Mutations at a nanobody interface with a DUF3568 family protein

The nanobody covers a surface built mostly from β-strands on its target, a DUF3568 family protein from Francisellaceae. Isoleucines and a tyrosine lie there among polar and charged side chains. All structures and binding effects described here are computed, not measured.

Target sequence: MKNMKILTLCLITALVLSACSNNSSLAEDLNSTSKSVVNFINGIFSAEIDNTSVQSVYNATKLALNNNGNYDIKKSDIKDGYAEISGIVKSNKDPFEIKMIKSNNDIINMYIKIGTFGDKQASVNLLSDVRNILGL

Starting nanobody, numbered sequentially along the chain: QVQLVESGGGLVQAGGTLKLSCAASGSNFDAINMAWYRQAPGKQRELVASIDIFDDKKYADSVKGRFTISKDNAENTLYLRMNSLKPEDTAVYYCKATSKKYGVNEDYWGQGTQVTVSS

Here is the predicted structure of the unmutated complex.
């Protein structure tokens, strides 16, 4: 079973230890080199968050975006098993879009596209903030 | 596992319209990207249109303004509406889905549906 707490520690540790922005390497080392907790494809950052709910991730994401200060939320919606948040990156007027989809019991798939082409670092930073708020 | 099944191909006169469908069946999955590709005889398979999980769409220049990609998440079905068809659109049309599970890209392909546009 993958440990989402370990992913949070890896992200925080990488930020503290160095200017190297290899933001997911510790998570890969903990479980093996064959799989990753996070994925970045076609500008879309995706991650699994264990031991949580759509409501919790939705609330934490809104708080993380607001606390950051560089995001202007234009639309947010939550339904059973599904949530979305979208808006504008204040610094450059690029769009951002986030979806949260319940997969199985206590597992939420989170999808993040920040900027027209996708910004991996901004997405990793947002995920880290969300996980810190969740205590995961 | 995901299975993709295309339908709606056939023979149509130039200037006509067709609507292709791609039904996805099997286990639930989140497709990061879904796309239509086509392959004419003797040519490389080429991207026609794509739609991502955020409903952002891309089109090949050759079909822009004539073709519309869409999806129905409730029915797990991808569509391609093709208007103003030309003989050059004659090809086998393939559905593709890309999954993001566990940091591994998994591409799924349908078997294809023939579209033939006559003069």
């Amino acid at each position: 079973m993958k440990n989402m707490k370990i992913l949070t520690l890896c992200l925080i540790t990488a930020l503290v230890l160095s200017a190297c922005s290899n933001n997911s390497s510790l998570a890969e080392d903990l479980n093996s080199t064959s799989k990753s907790v996070v994925n970045f494809i076609n500008g879309i950052f995706s991650a699994e968050i264990d031991n949580t709910s759509v409501q919790s991730v939705y609330n934490a994401t809104k708080l993380a975006l607001n606390n950051n200060g560089n995001y202007d939320i234009k639309k947010s919606d939550i339904k059973d098993g599904y949530a979305e948040i979208s808006g504008i990156v204040k610094s450059n007027k690029d769009p951002f879009e986030i979806k949260m989809i319940k997969s199985n019991n206590d597992i939420i798939n989170m999808y993040i596209k920040i900027g027209t082409f996708g910004d991996k670092q901004a997405s990793v930073n947002l995920l880290s903030d969300v996980r810190n708020i969740l205590g995961l | 596992q995901v299975q993709l099944v295309e339908s709606g191909g056939g023979l149509v006169q130039a200037g006509g319209t067709l609507k292709l469908s791609c039904a996805a069946s099997g286990s639930n999955f989140d497709a990061i990207n879904m796309a239509w590709y086509r392959q004419a005889p003797g040519k490389q398979r080429e991207l026609v249109a794509s739609i991502d999980i955020f409903d952002d769409k891309k089109y090949a220049d050759s079909v822009k303004g004539r073709f519309t990609i869409s999806k129905d998440n409730a029915e797990n079905t991808l569509y391609l509406r093709m208007n103003s068809l030309k003989p050059e659109d004659t090809a086998v049309y393939y559905c593709k889905a890309t999954s993001k599970k566990y940091g591994v890209n998994e591409d799924y392909w349908g078997q294809g549906t023939q579209v033939t546009v006559s003069s």

At the start, which is the first lead, the nanobody's CDR1 loop meets target I41, I44, N109 and Y111. CDR2 lies against target I44, E97 to K99 and Y111 to K113, while CDR3 reaches target N39, I41 and S46. Each trial mutates the current lead.

Trial 1 combines F54L in CDR2 with Y102F in CDR3, and predicted affinity falls sharply. Binder F54 ordinarily rests on target I44, E97, I98, K99, Y111, I112 and K113, whereas Y102 only grazes the target. The variant has no reliable placement. Losing the broad ring at 54 is a plausible cause, though neither mutation is isolated.

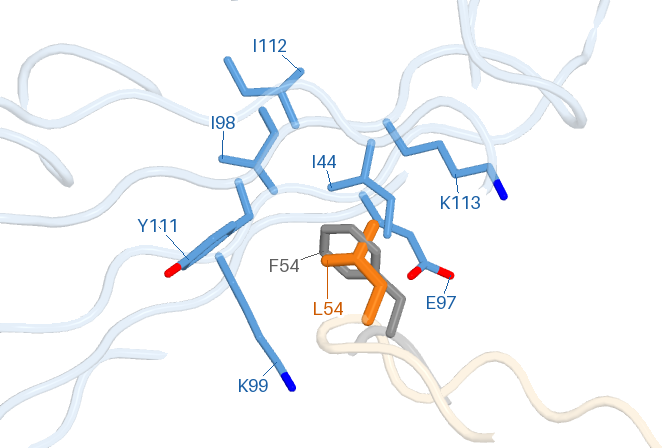
F54L beside target I44, E97, K99, Y111 and K113, with the old side chain gray, the new one orange and target residues blue. Only one of the repeated predictions is pictured each time, with dashes for its possible hydrogen bonds; the discussion ignores those that don't recur across predictions.

In trial 2, I32L in CDR1 and K101G in CDR3 give what is expected to be a much weaker binder. In the lead, I32 nestles against target I41 and I44, and K101 has no lasting contact. No dependable pose emerges, so altered branching at 32 and added flexibility at 101 both remain possible explanations.

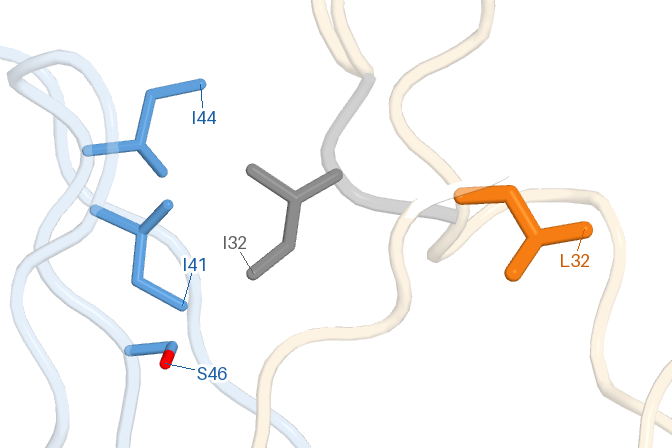
I32L near target I41, I44 and S46, with the variant overlaid on the earlier pose.

Trial 3 introduces K100L in CDR3, and predicted affinity rises. The lysine lies against target N39 and S46, while the leucine meets target I44 and Y111, where a nonpolar side chain probably fits better. The nanobody repositions: its A31 gains target Y111, its I32 leaves target I44, and its D30 loses hydrogen bonds to target N109 and Y111. This variant becomes the current lead.

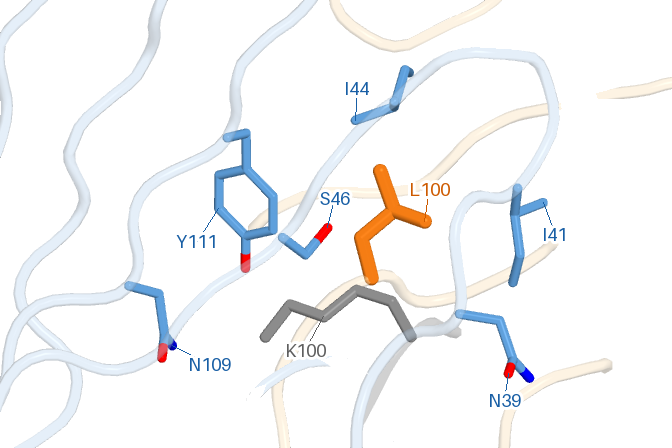
K100L among target N39, I41, I44, S46, N109 and Y111.

With D52T in CDR2 and Y102R in CDR3, trial 4 shows a large decrease in predicted affinity. In the lead, D52 touches target I44 and forms a salt bridge with target K113, and Y102 leans on target E48. The variant cannot be placed with confidence, but threonine lacks the charge that the bridge requires.

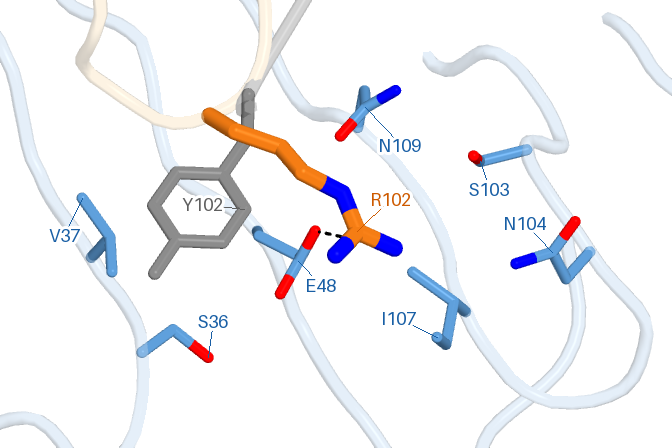
Y102R with target S36, V37, E48 and N109.

Trial 5 pairs N33D in CDR1 with Y102R and is expected to yield a stronger binder. Position 33 goes from brushing target N42 and I44 to hydrogen bonding with N42. The arginine lies against target V37 and turns simple contact with target E48 into a salt bridge, while binder D30 gains target I101. Either mutation may contribute, and both enter the current lead. Since arginine is accommodated here, D52T is the likelier liability in trial 4.

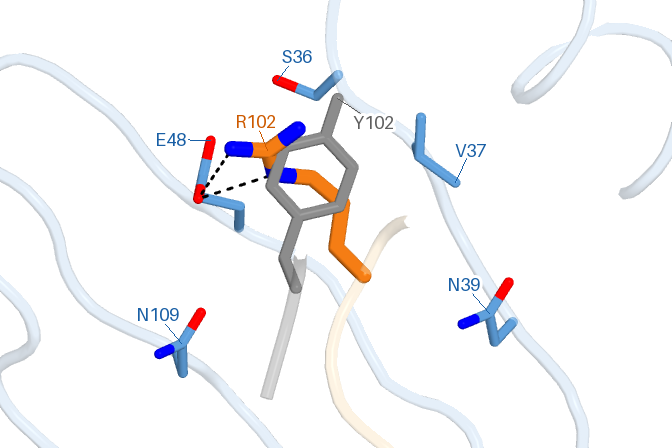
Y102R beside target S36, V37, N39 and E48.

For F54L with L100G, in trial 6, predicted affinity decreases. Leucine at 54 loses the ring's contacts with target I98 and K99. Glycine at 100 gives up packing against target I41, I44 and Y111, along with a backbone hydrogen bond to target S46. The pose moves, restoring binder D30's hydrogen bonds but breaking that of D33. Both smaller residues probably leave surface uncovered.

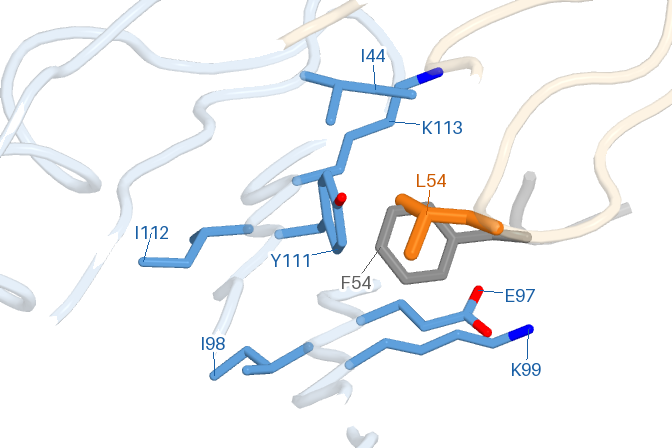
F54L with target I44, E97, I98, K99, Y111 and K113.

Trial 7, carrying I53V in CDR2 and T98L in CDR3, is expected to be a weaker binder. Valine keeps the backbone hydrogen bond to target K99 and the contact with target Y111 but no longer reaches target I44. Threonine at 98 skims target I41 and N42, and leucine finds no stable partner. The accompanying shift separates binder D52 from target K113 and binder L100 from target I44, which may account for the decline.

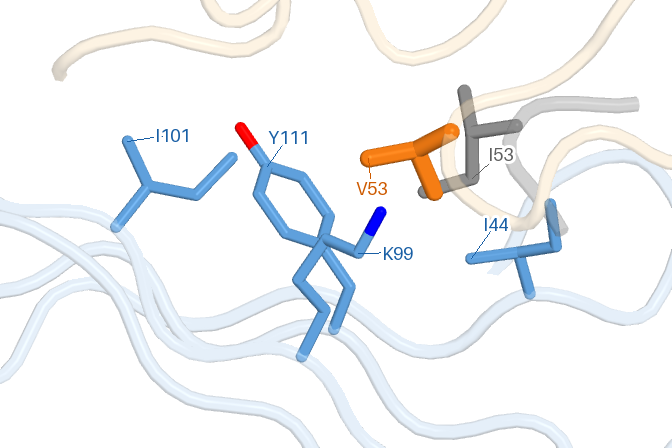
I53V near target I44, K99, I101 and Y111.

Trial 8 makes A31G in CDR1 and L100F in CDR3, and predicted affinity falls steeply. Without its methyl group, position 31 nearly loses target Y111. Phenylalanine at 100 retains target I41 but not I44, Y111 or the backbone bond to S46, and binder D33 releases target N42. Greater nonpolar bulk does not appear to substitute for leucine's shape, although A31G may share the cost.

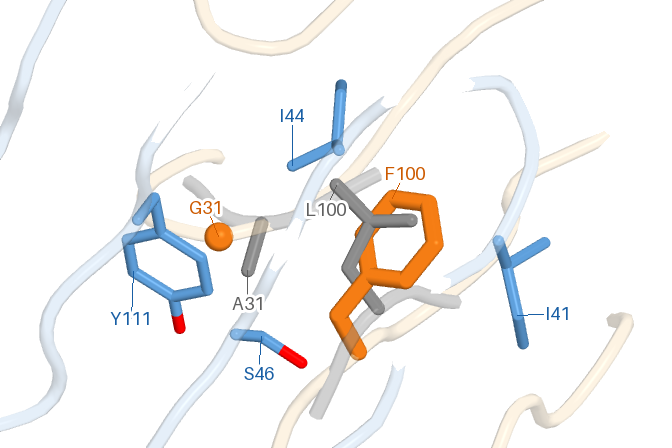
L100F and A31G with target I41, I44, S46 and Y111.

F54K and L100T together make trial 9 far inferior by the score. Both replace nonpolar side chains that cover target I44 and Y111, and no credible pose results. A lysine at 54 would also put positive charge near target K99 and K113, which could add repulsion to the lost packing.

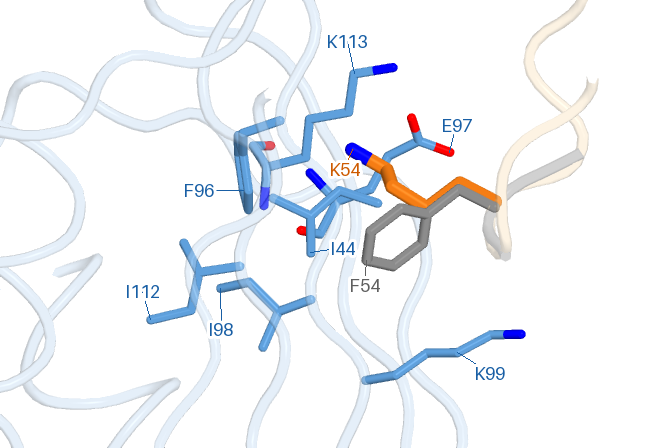
F54K near target I44, E97, K99 and K113, with the variant superimposed on the earlier pose.

Trial 10 tests D52N and F54M in CDR2, with a large drop in predicted affinity. Asparagine loses the salt bridge to target K113 and scarcely meets target I44. Methionine preserves most of the ring's contacts, exchanging target I98 for I112. The nanobody also shifts, and its A31 and D33 lose target Y111 and N42. The missing charge is a reasonable suspect, but methionine may also fit less snugly.

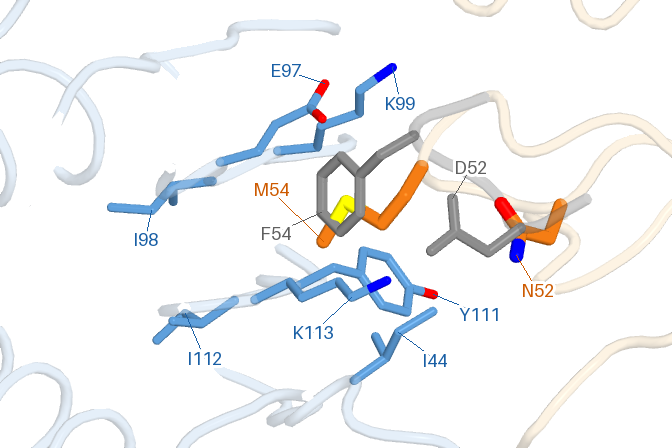
F54M and D52N beside target I44, E97, K99, Y111 and K113.

Trial 11 brings D30S in CDR1 and T98K in CDR3, and the variant is expected to be a far weaker binder. Serine largely withdraws from target I101. Lysine settles against target I41, which the threonine only skims, while binder N105 loses that same residue. A charge beside this nonpolar group may be unfavorable, but these modest changes do not fully explain so large an effect.

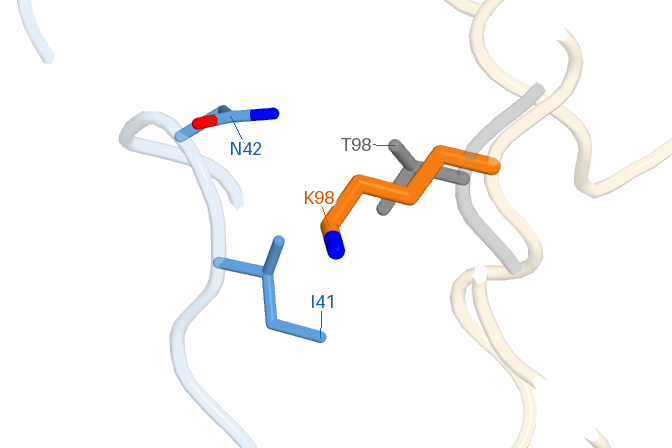
T98K with target I41 and N42.

In trial 12, K58E in CDR2 leaves predicted affinity essentially unchanged. The lysine makes only glancing contact with target F117, and the glutamate has no persistent partner. This peripheral position seems indifferent to charge reversal, and the current lead keeps its lysine.

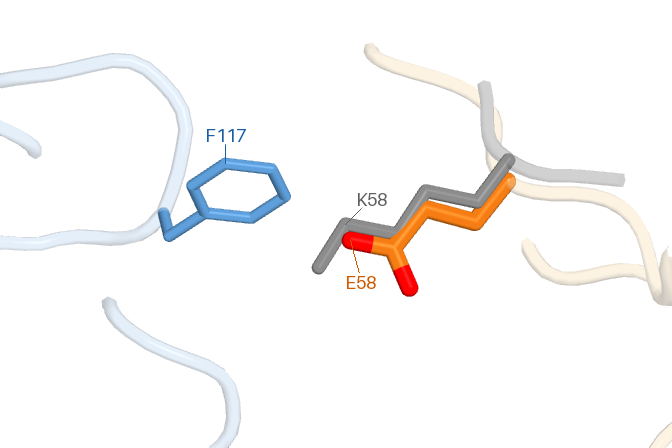
K58E near target F117.

Predicted affinity decreases with D56Q, the CDR2 mutation of trial 13. The aspartate forms a salt bridge with target K113 despite sitting close to negatively charged target E97. Glutamine hydrogen bonds to both and rests against K113, while binder K58 comes near the like charge of K113. The salt bridge thus appears to be worth more than relief from E97.

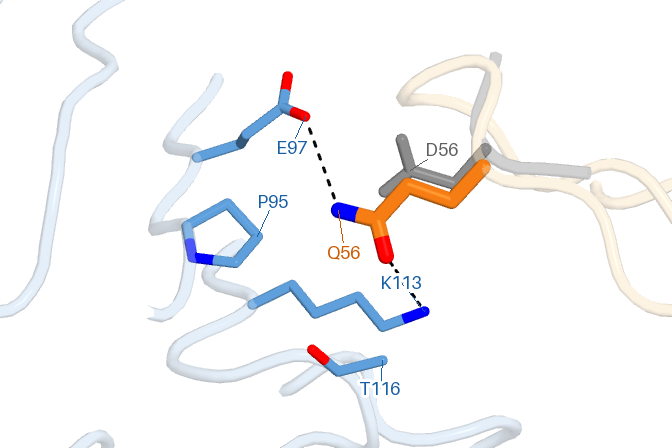
D56Q with target P95, E97, K113 and T116.

Trial 14 combines D33E in CDR1 with I53F in CDR2, and predicted affinity falls greatly. Glutamate maintains the hydrogen bond to target N42. Phenylalanine keeps target K99 and Y111 but trades target I44 for I101. Despite some gains elsewhere, binder L100 also leaves target I44, and binder D30 and A31 lose target I101 and Y111. The ring may crowd its neighbors, though its effect is not isolated.

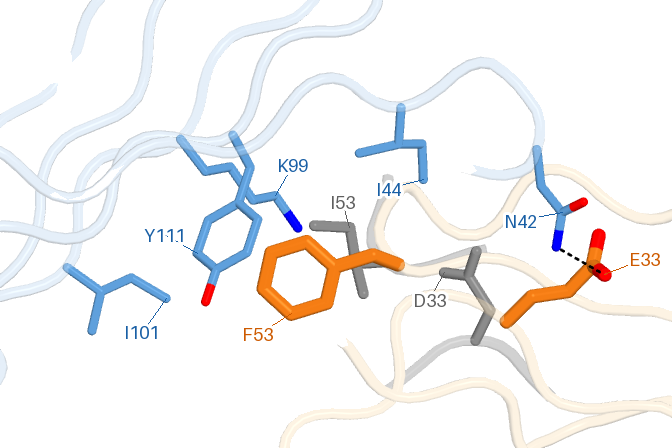
I53F and D33E among target N42, I44, K99, I101 and Y111.

In trial 15, V104R and N105L in CDR3 increase predicted affinity. Position 104 has no sustained contact before or after. Leucine at 105 keeps the asparagine's contact with target I41 and adds target N39. As the pose adjusts, binder I32 gains target I44 and Y111, and binder D30 hydrogen bonds to Y111. Binder A31, D33 and I53 lose target Y111, N42 and I44, respectively. Better nonpolar coverage is a plausible explanation, but arginine could act indirectly. Both mutations join the current lead.

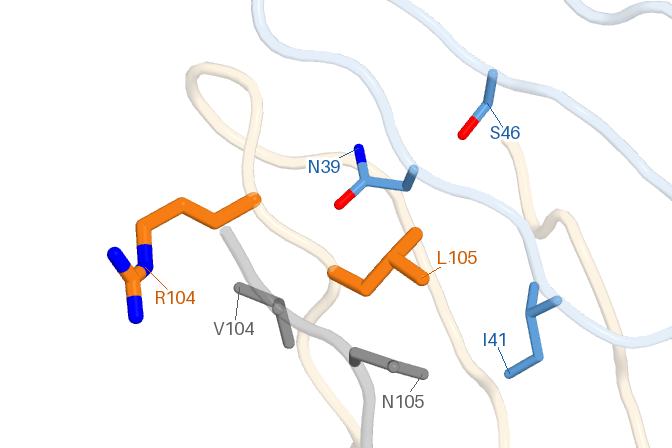
N105L and V104R with target N39, I41 and S46.

Trial 16 joins I32H in CDR1 with K58E in CDR2 and is expected to give a much weaker binder. In the lead, I32 fits against target I41, I44 and Y111, while K58 just brushes target N42. The variant has no trustworthy pose. Because K58E alone has little effect on the preceding lead, placing polar histidine in this nonpolar cluster is the likelier cause.

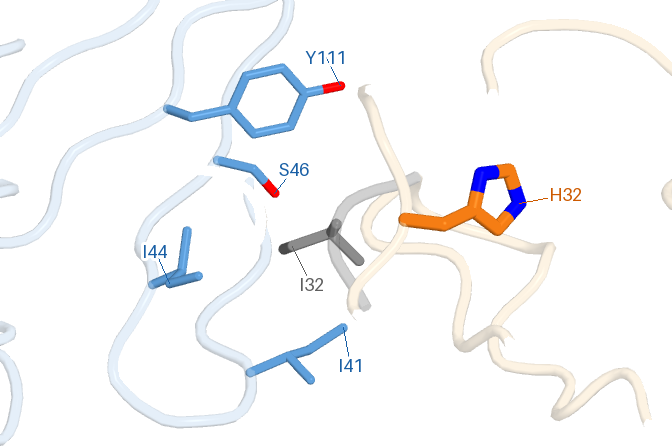
I32H beside target I41, I44, S46 and Y111.

The best design overall is that of trial 15, carrying N33D, K100L, Y102R, V104R and N105L. Its predicted affinity is far above that of the start, and its modelled interface is moderately confident.

Final sequence: QVQLVESGGGLVQAGGTLKLSCAASGSNFDAIDMAWYRQAPGKQRELVASIDIFDDKKYADSVKGRFTISKDNAENTLYLRMNSLKPEDTAVYYCKATSLKRGRLEDYWGQGTQVTVSS

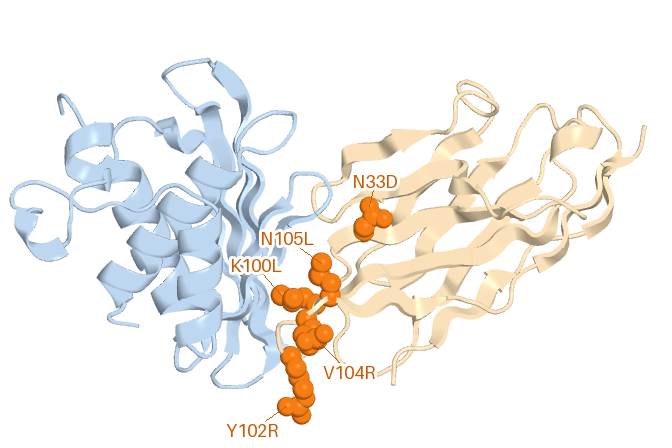
The final complex, with the target pale blue, the nanobody pale orange and side chains that differ from the start as orange spheres.

The predictions favor closely fitted nonpolar side chains over target I41, I44 and Y111: isoleucine at binder 32 and 53, phenylalanine at 54, and leucine at 100 and 105. In the final pose, binder L100 rests on target N109 and Y111. The predictions also favor aspartates at binder 52 and 56, both paired with target K113. Hydrogen bonds complete the interface, linking binder D30 to target Y111, the I53 backbone to target K99, and the G103 backbone to target N39 and E48. Binder D33 and R102 arrive with a predicted gain, but their new bonds are not among the final design's main contacts.

The changes to avoid are neutralizing the aspartates beside target K113 and making the nonpolar core smaller, bulkier or more polar. Among these positions, only 56 and 100 are mutated alone, so the other preferences are inferred from paired mutations.